User: The target is a UspA domain-containing protein from Lactobacillaceae.

Target sequence: MSELNLNIEPLQFKNVVVGVDESEQGYFALANAIHQAKEDDANLIIASVLEMGDLSTIDALHLGVIKEKRAEIEDHLAKYKAYAESQGTKHVSTIFADGAKAGEALLQEVVPKVHADLIIVGAHSRDGFWESLGSQAAYIARHAKISSMVARKAN

Starting binder: SNYSYSKVTDEEREEFKEEVEKFLKEHGLYEEAKHYLEEVEKAKTKKDFQKIAWDVTRFVMEVEEAQ

Predicted structure:
């Protein structure tokens, strides 16, 4: 008669990346990442991505426009960091990234740079729908080689 | 978005090539980055244009930040 072998231990995460935008699900992802980092005494890395899809081809060739959009994102990242610190997270940093798609930028640029062992994203971006998984969250769930969480606030 | 995969015409490609060339010259980096014009010649979709535009702008920003 076979028995289950349940002598298993959870991974204590050390470097938690959270991808954040200005959406309900993005903020929910940030809240859960703060909680996870506090539970594991992990480094929290708050990342935001400037997607090419948010810019026209004309705007992409305007250095001033790009600098303005980056400055806005950097300002938001500073506020997310301050919030995380106010909630008791001991080790918080921020990373700005850019790329064609947010999920790809997070997995290919940010995760390796900070040696992440967990990535957390919201189920939808700013324009997502309640009942469907956003394309970037789906990309991360499918392609991440580390643990991932798609944070979804239940109805 | 499916419109990102729309094929570009030869006219659109030439117009975009001129915009990239103008941008590089305005920032004094034409000789260092004119290989991007070759990438424009190979571009087939509006998504290709977006990628090239972003790559070119990132290059210019990185050069300016290194100074």
């Amino acid at each position: 008669m076979s028995e289950l072998n349940l002598n298993i231990e959870p991974l204590q995460f050390k470097n938690v990346v959270v991808g954040v935008d200005e959406s309900e699900q993005g903020y929910f992802a940030l809240a859960n990442a703060i909680h996870q980092a506090k539970e594991d005494d992990a480094n929290l890395i708050i990342a935001s991505v400037l997607e090419m899809g948010d810019l026209s081809t004309i705007d992409a060739l305007h250095l001033g426009v790009i600098k303005e959009k980056r400055a806005e994102i950097e300002d938001h990242l500073a506020k997310y960091k301050a919030y995380a610190e106010s909630q008791g997270t001991k080790h918080v940093s921020t990373i700005f990234a850019d790329g064609a798609k947010a999920g790809e930028a997070l997995l290919q640029e940010v995760v390796p740079k900070v040696h992440a062992d967990l990535i957390i994203v919201g189920a939808h971006s700013r324009d997502g729908f309640w009942e469907s998984l956003g394309s970037q969250a789906a990309y991360i769930a499918r392609h991440a080689k580390i643990s991932s969480m798609v944070a979804r606030k239940a109805n | 978005s499916n419109y990102s995969y729309s094929k570009v015409t030869d006219e659109e490609r030439e117009e975009f090539k001129e915009e990239v060339e103008k941008f590089l010259k305005e920032h004094g980096l034409y000789e260092e980055a004119k290989h991007y014009l070759e990438e424009v010649e190979k571009a087939k979709t509006k998504k290709d244009f977006q990628k090239i535009a972003w790559d070119v702008t990132r290059f210019v920003m990185e050069v300016e930040e290194a100074q």

Reply: All structures and outcomes here are computed predictions, not measurements, and real binding may differ.

User: Consider the binder mutations Phe23→His and Glu64→Pro. Do they raise, lower, or preserve predicted binding?

Reply: They lower it. In the starting binder, Phe23 rests against target Leu61, and Glu64 forms a salt bridge with target Lys67. The variant cannot be placed reliably on the target. Proline probably disturbs the binder's third helix, and polar histidine may suit a leucine neighbour poorly.

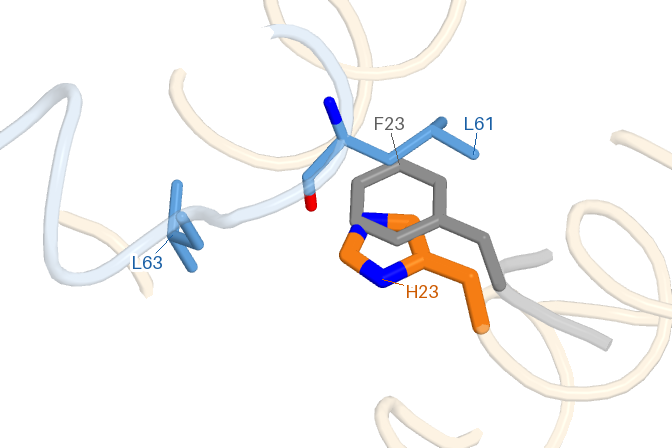
Phe23→His near target Leu61 and Leu63, with the old side chain gray, the new one orange and target residues blue. Here and below, any dashes link polar atoms that lie close in one sampled model; the text goes by what most predictions agree on, which may be fewer bonds.

User: Identify the impact of Phe16→Gln and Trp54→Leu.

Reply: Predicted binding strength decreases. Binder Phe16 lies against target Thr57 and Leu61, while binder Trp54 covers target Leu50, Met52, Leu55 and Ile66 and hydrogen-bonds to Asp98. The new contacts are uncertain, but removing both rings likely leaves hydrophobic surface uncovered.

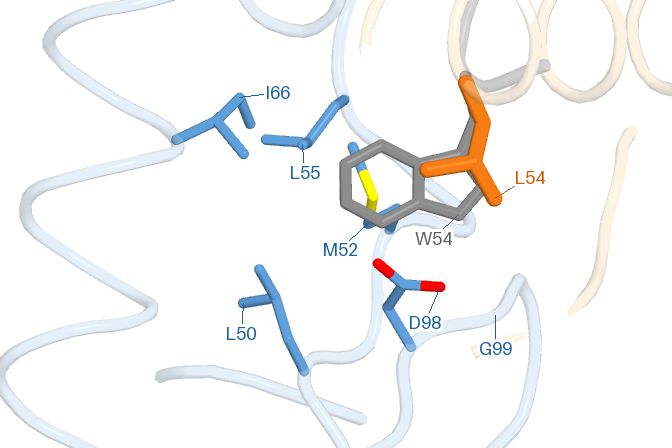
Trp54→Leu among target Leu50, Met52, Leu55, Ile66 and Asp98.

User: Do Phe23→Leu and Arg58→Lys help or hurt?

Reply: They are predicted to help, and both carry forward. Binder Lys58 keeps the salt bridge to target Asp98 and also packs against it. Binder Leu23 only grazes target Leu61, and binder His27 loses target Leu63. However, binder Val20 and Val56 now meet target Leu61, and binder Ala53 meets target Ala60, so the smaller side chains may let the helices settle closer.

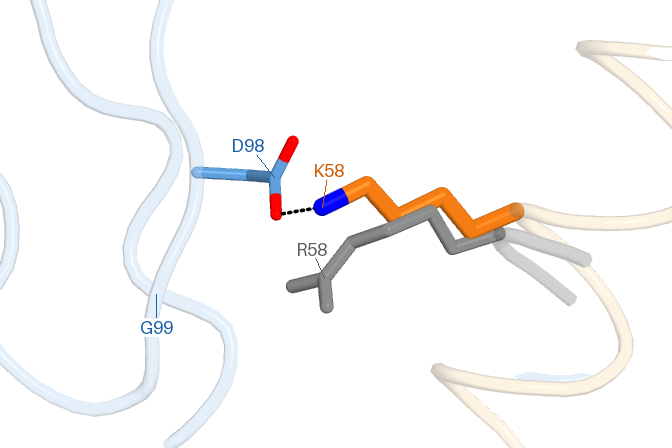
Arg58→Lys beside target Asp98 and Gly99.

User: Claim: Ser1→Pro, Gln50→Ala and Glu64→Pro improve on the best design so far. Agree or disagree?

Reply: Disagree; the variant is predicted to bind far worse, with no dependable placement. Binder Ser1 hydrogen-bonds to target Asp54, and binder Gln50 to the backbone of target Gly53 and Leu55. Neither replacement side chain can do that, and proline again threatens the third helix.

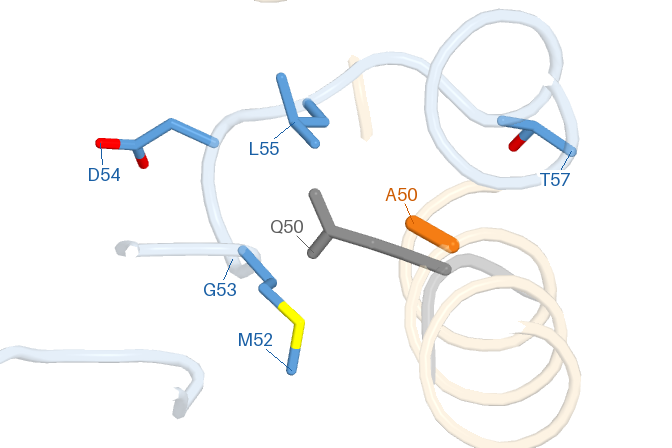
Gln50→Ala near target Gly53, Asp54 and Leu55.

User: Could you check whether Trp54→Tyr, Val56→Ala and Met61→Leu give the target a stronger partner?

Reply: Yes, a stronger predicted partner, so all three stay. Binder Tyr54 keeps tryptophan's contacts, including the hydrogen bond to target Asp98, and adds target Leu50 and Leu55. A ring with a polar tip seems well suited to this hydrophobic patch edged by an acid. Binder Leu61 retains target Leu63 and Ile66 and adds Lys67, while binder Thr57 gains target Leu63. Binder positions 20 and 56 both let go of target Leu61.

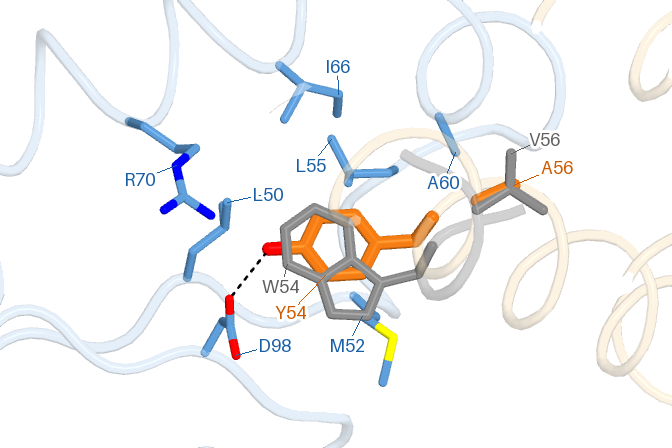
Trp54→Tyr and Val56→Ala with target Leu50, Met52, Leu55, Ile66 and Asp98.

User: Are Ala53→Gln, Asp55→Glu and Glu64→Val an improvement or a regression?

Reply: A large regression in predicted binding, leaving the arrangement unclear. Binder Ala53 fits against target Ala60 and Leu61, where glutamine may be too bulky. Binder Asp55 has no consistent contact to lose, and valine gives up the salt bridge to target Lys67. The trial does not separate these effects.

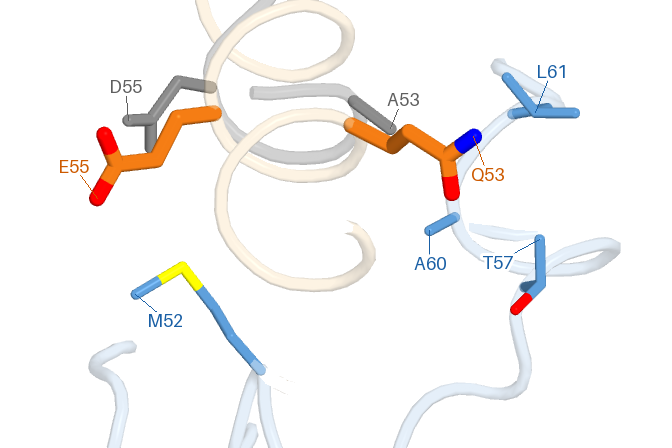
Ala53→Gln and Asp55→Glu near target Met52, Thr57, Ala60 and Leu61.

User: Consider Leu23→Ile, Tyr54→Ile and Lys58→Gln. Do they raise, lower, or preserve binding?

Reply: They lower predicted binding. Binder Ile54 touches target Met52 and Ala100 but loses Leu50, Leu55, Ile66 and Asp98. Binder Gln58 trades the salt bridge with target Asp98 for a hydrogen bond, and binder Ile23 remains peripheral. These losses apparently outweigh gains such as a salt bridge from binder Glu65 to target Arg70.

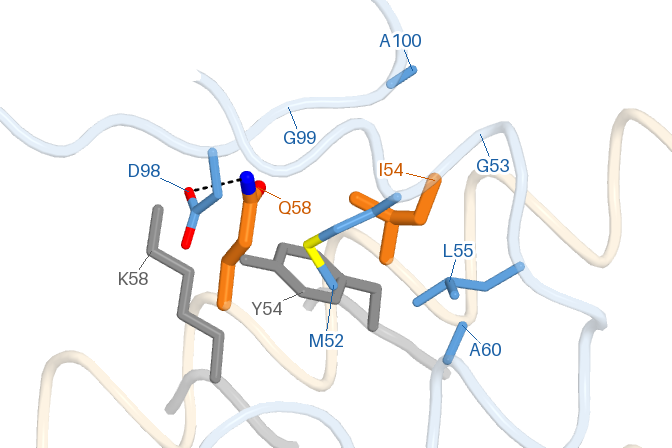
Tyr54→Ile and Lys58→Gln with target Met52, Leu55, Asp98 and Ala100.

User: Identify the impact of Tyr54→Asn, Leu61→Ile and Glu64→Asp.

Reply: Computed binding strength decreases sharply, and no trustworthy complex emerges. Asparagine is probably too short and polar to cover the target patch around Met52. Isoleucine branches near the backbone and may fit target Leu63 and Ile66 less well, while aspartate favors helices less than glutamate does.

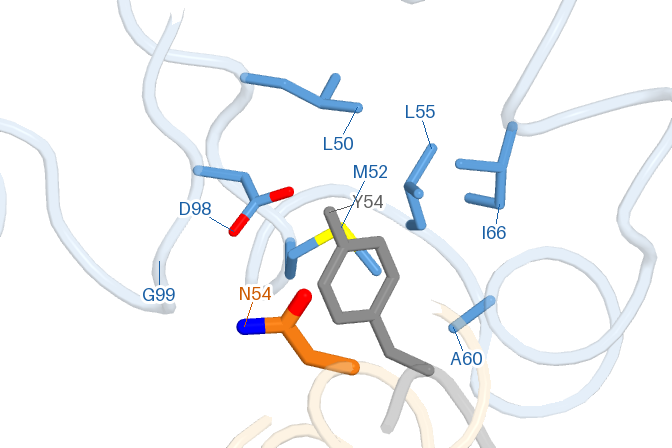
Tyr54→Asn among target Leu50, Met52, Leu55, Ile66 and Asp98.

User: Do Leu23→Asp and Phe49→Met help or hurt?

Reply: They hurt predicted binding badly. Binder Leu23 and Phe49 only brush target Leu61 and Thr57, respectively, and the variant's placement is uncertain, so the contacts do not explain this. A charge in hydrophobic surroundings might destabilize the binder's own fold.

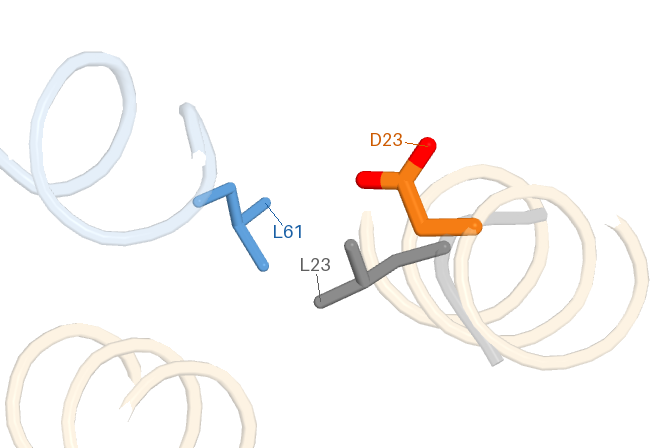
Leu23→Asp near target Leu61, with the variant overlaid on the earlier design's pose.

User: Claim: Glu19→Ala with Thr57→Asp beats the best design so far. Agree or disagree?

Reply: Disagree; it is expected to bind far worse. Binder Thr57 hydrogen-bonds to the backbone of target Ala60 and nestles against Leu63 and Ile66, whereas binder Glu19 hardly reaches target Leu61. The new geometry is unresolved, but aspartate would remove the hydroxyl donor and put a charge among hydrophobic groups.

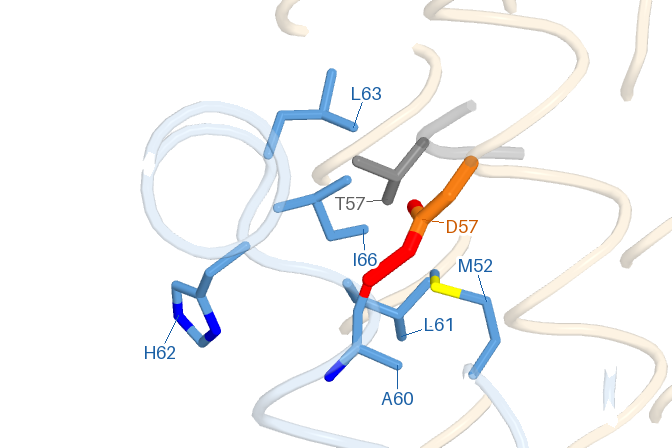
Thr57→Asp near target Ala60, Leu63 and Ile66.

User: Could you check whether Thr57→Gly and Glu64→Leu give the target a stronger partner?

Reply: No, a much weaker one is predicted, without a convincing fit. Glycine has no side chain to reach target Ala60, Leu63 or Ile66, and it tends to loosen helices. That is a plausible cause, although leucine also removes the salt bridge to target Lys67.

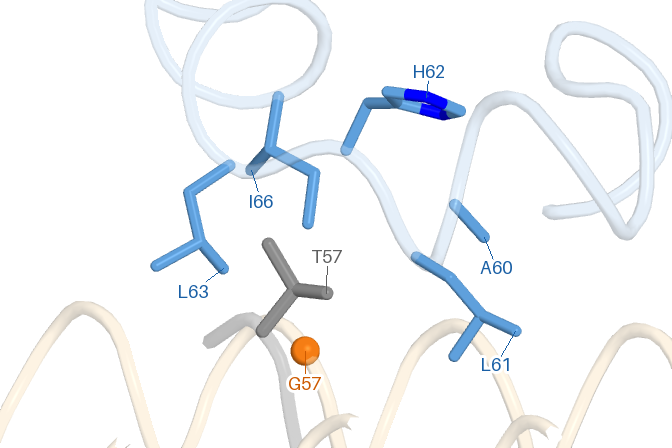
Thr57→Gly beside target Ala60, Leu63 and Ile66.

User: Are Glu62→Ser and Glu64→Ile an improvement or a regression?

Reply: A predicted improvement, and both are kept. Binder position 62 makes no lasting contact before or after. Binder Ile64 gives up target Lys67 and merely skims Leu63, while binder Glu65 gains a salt bridge to target Arg70, which may compensate. The bridge to target Lys67 thus looks dispensable, suggesting that its loss alone does not explain the earlier setbacks.

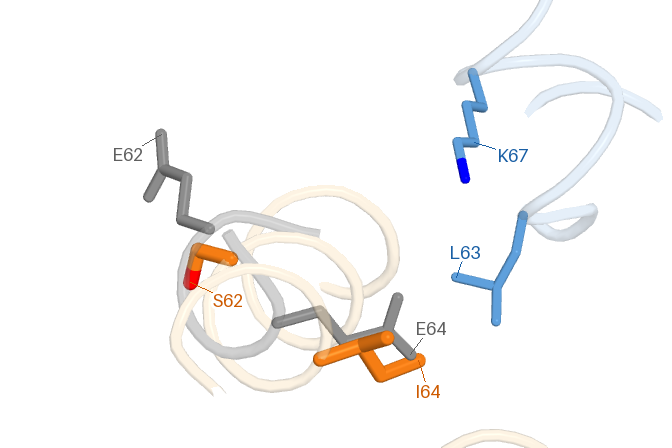
Glu64→Ile and Glu62→Ser with target Leu63 and Lys67.

User: Consider Tyr5→Ala, Phe16→Ser and Tyr54→Asn. Do they raise, lower, or preserve binding?

Reply: They greatly lower modelled binding, and the new contacts cannot be assigned. Binder Tyr5 only grazes target Lys101. The likelier costs are binder Phe16's packing against target Thr57 and Leu61, and binder Tyr54's broad hydrophobic coverage and hydrogen bond to target Asp98.

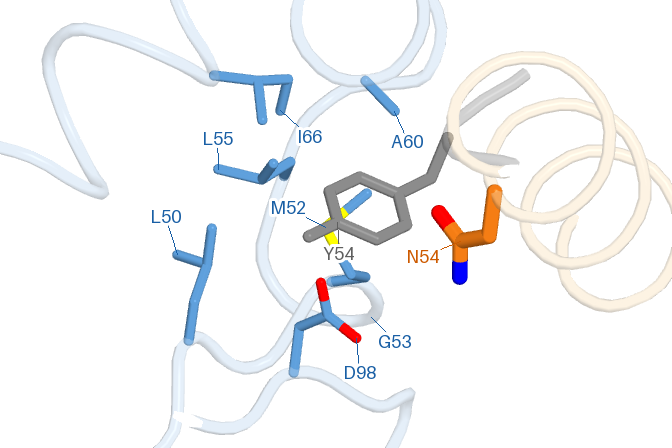
Tyr54→Asn near target Leu50, Met52, Leu55, Ile66 and Asp98.

User: Identify the impact of Lys58→Gly and Glu65→Tyr.

Reply: Predicted binding strength falls steeply. The salt bridges from binder Lys58 to target Asp98 and from binder Glu65 to target Arg70 disappear. Glycine makes only faint contact with target Arg70, as does tyrosine with target Lys67. Lost charge pairing and a more flexible helix could both contribute.

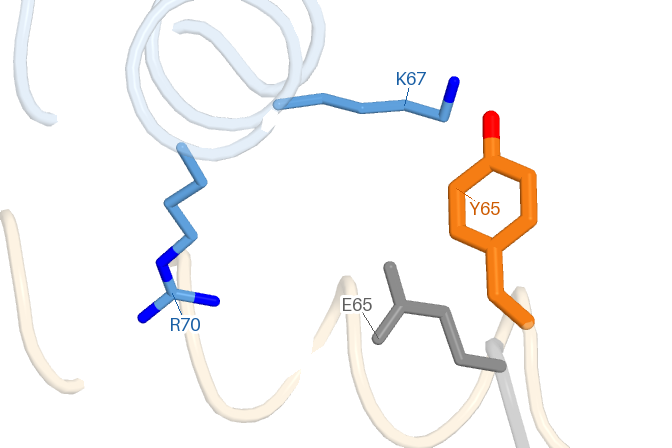
Glu65→Tyr beside target Lys67 and Arg70.

User: Do Phe49→Leu and Leu61→Val help or hurt?

Reply: They are predicted to hurt greatly, leaving no clear binding mode. Binder Leu61 leans on target Leu63 and Ile66, which the shorter valine may struggle to reach. Binder Phe49 scarcely meets target Thr57, so any effect there may involve the binder's internal packing.

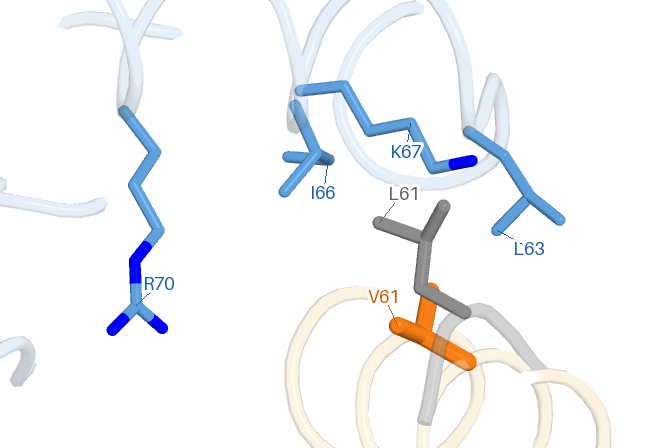
Leu61→Val near target Leu63, Ile66, Lys67 and Arg70.

User: Claim: Ser6→Arg, Lys47→Gly and Val60→Thr improve on the best design so far. Agree or disagree?

Reply: Agree, the variant is predicted to bind better, and all three are kept. Binder Thr60 touches target Leu63 just as valine does. Binder position 6 still has no regular partner, and Gly47 drops lysine's faint contacts with target Ala100 and Lys101. Target Arg70 gains a hydrogen bond from binder Tyr54, but loses its bridge to binder Glu65 and sits near the like-charged binder Lys58. These mixed changes do not clearly explain the gain.

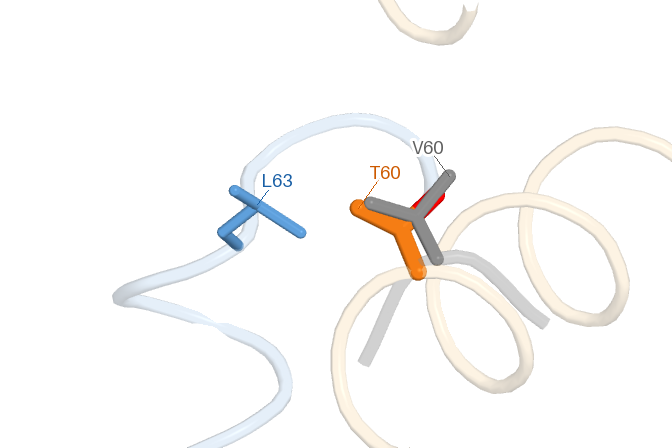
Val60→Thr beside target Leu63.

User: Which design is best overall, and what does this target want from a binder?

Reply: The design from that trial is best, with a confidently modelled interface and far better predicted binding than the start.

Final binder: SNYSYRKVTDEEREEFKEEVEKLLKEHGLYEEAKHYLEEVEKAKTKGDFQKIAYDATKFTLSVIEAQ

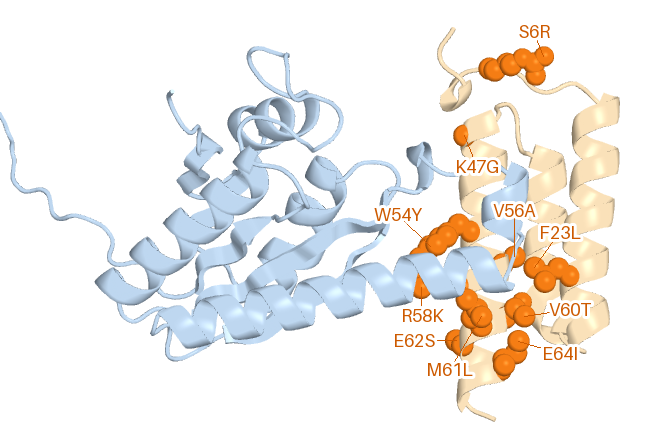
The final complex, with the target pale blue, the binder pale orange and side chains changed from the start as orange spheres.

The predictions favor an interface carried mainly by the binder's third helix, though every trial combines mutations, so individual preferences are inferred. Binder position 54 suits an aromatic hydrogen-bond donor such as tyrosine, covering target Leu50, Met52, Leu55 and Ile66 while reaching Asp98. A positive side chain at binder position 58 pairs with that same aspartate. Binder Gln50 and Thr57 supply neutral polar groups that bond to the target backbone.

Around these, the predictions favor hydrophobic packing: binder Phe16 and a small Ala53 against target Leu61, and binder Leu23 and Leu61 against target Leu63. Salt bridges from binder positions 64 and 65 appear optional.

On the binder, they disfavor proline or glycine along the contacting stretch from 57 to 64, aspartate at 23 or 57, bulk at 53, side chains branched near the backbone at 61, and loss of the rings at 16, 54 and possibly 49.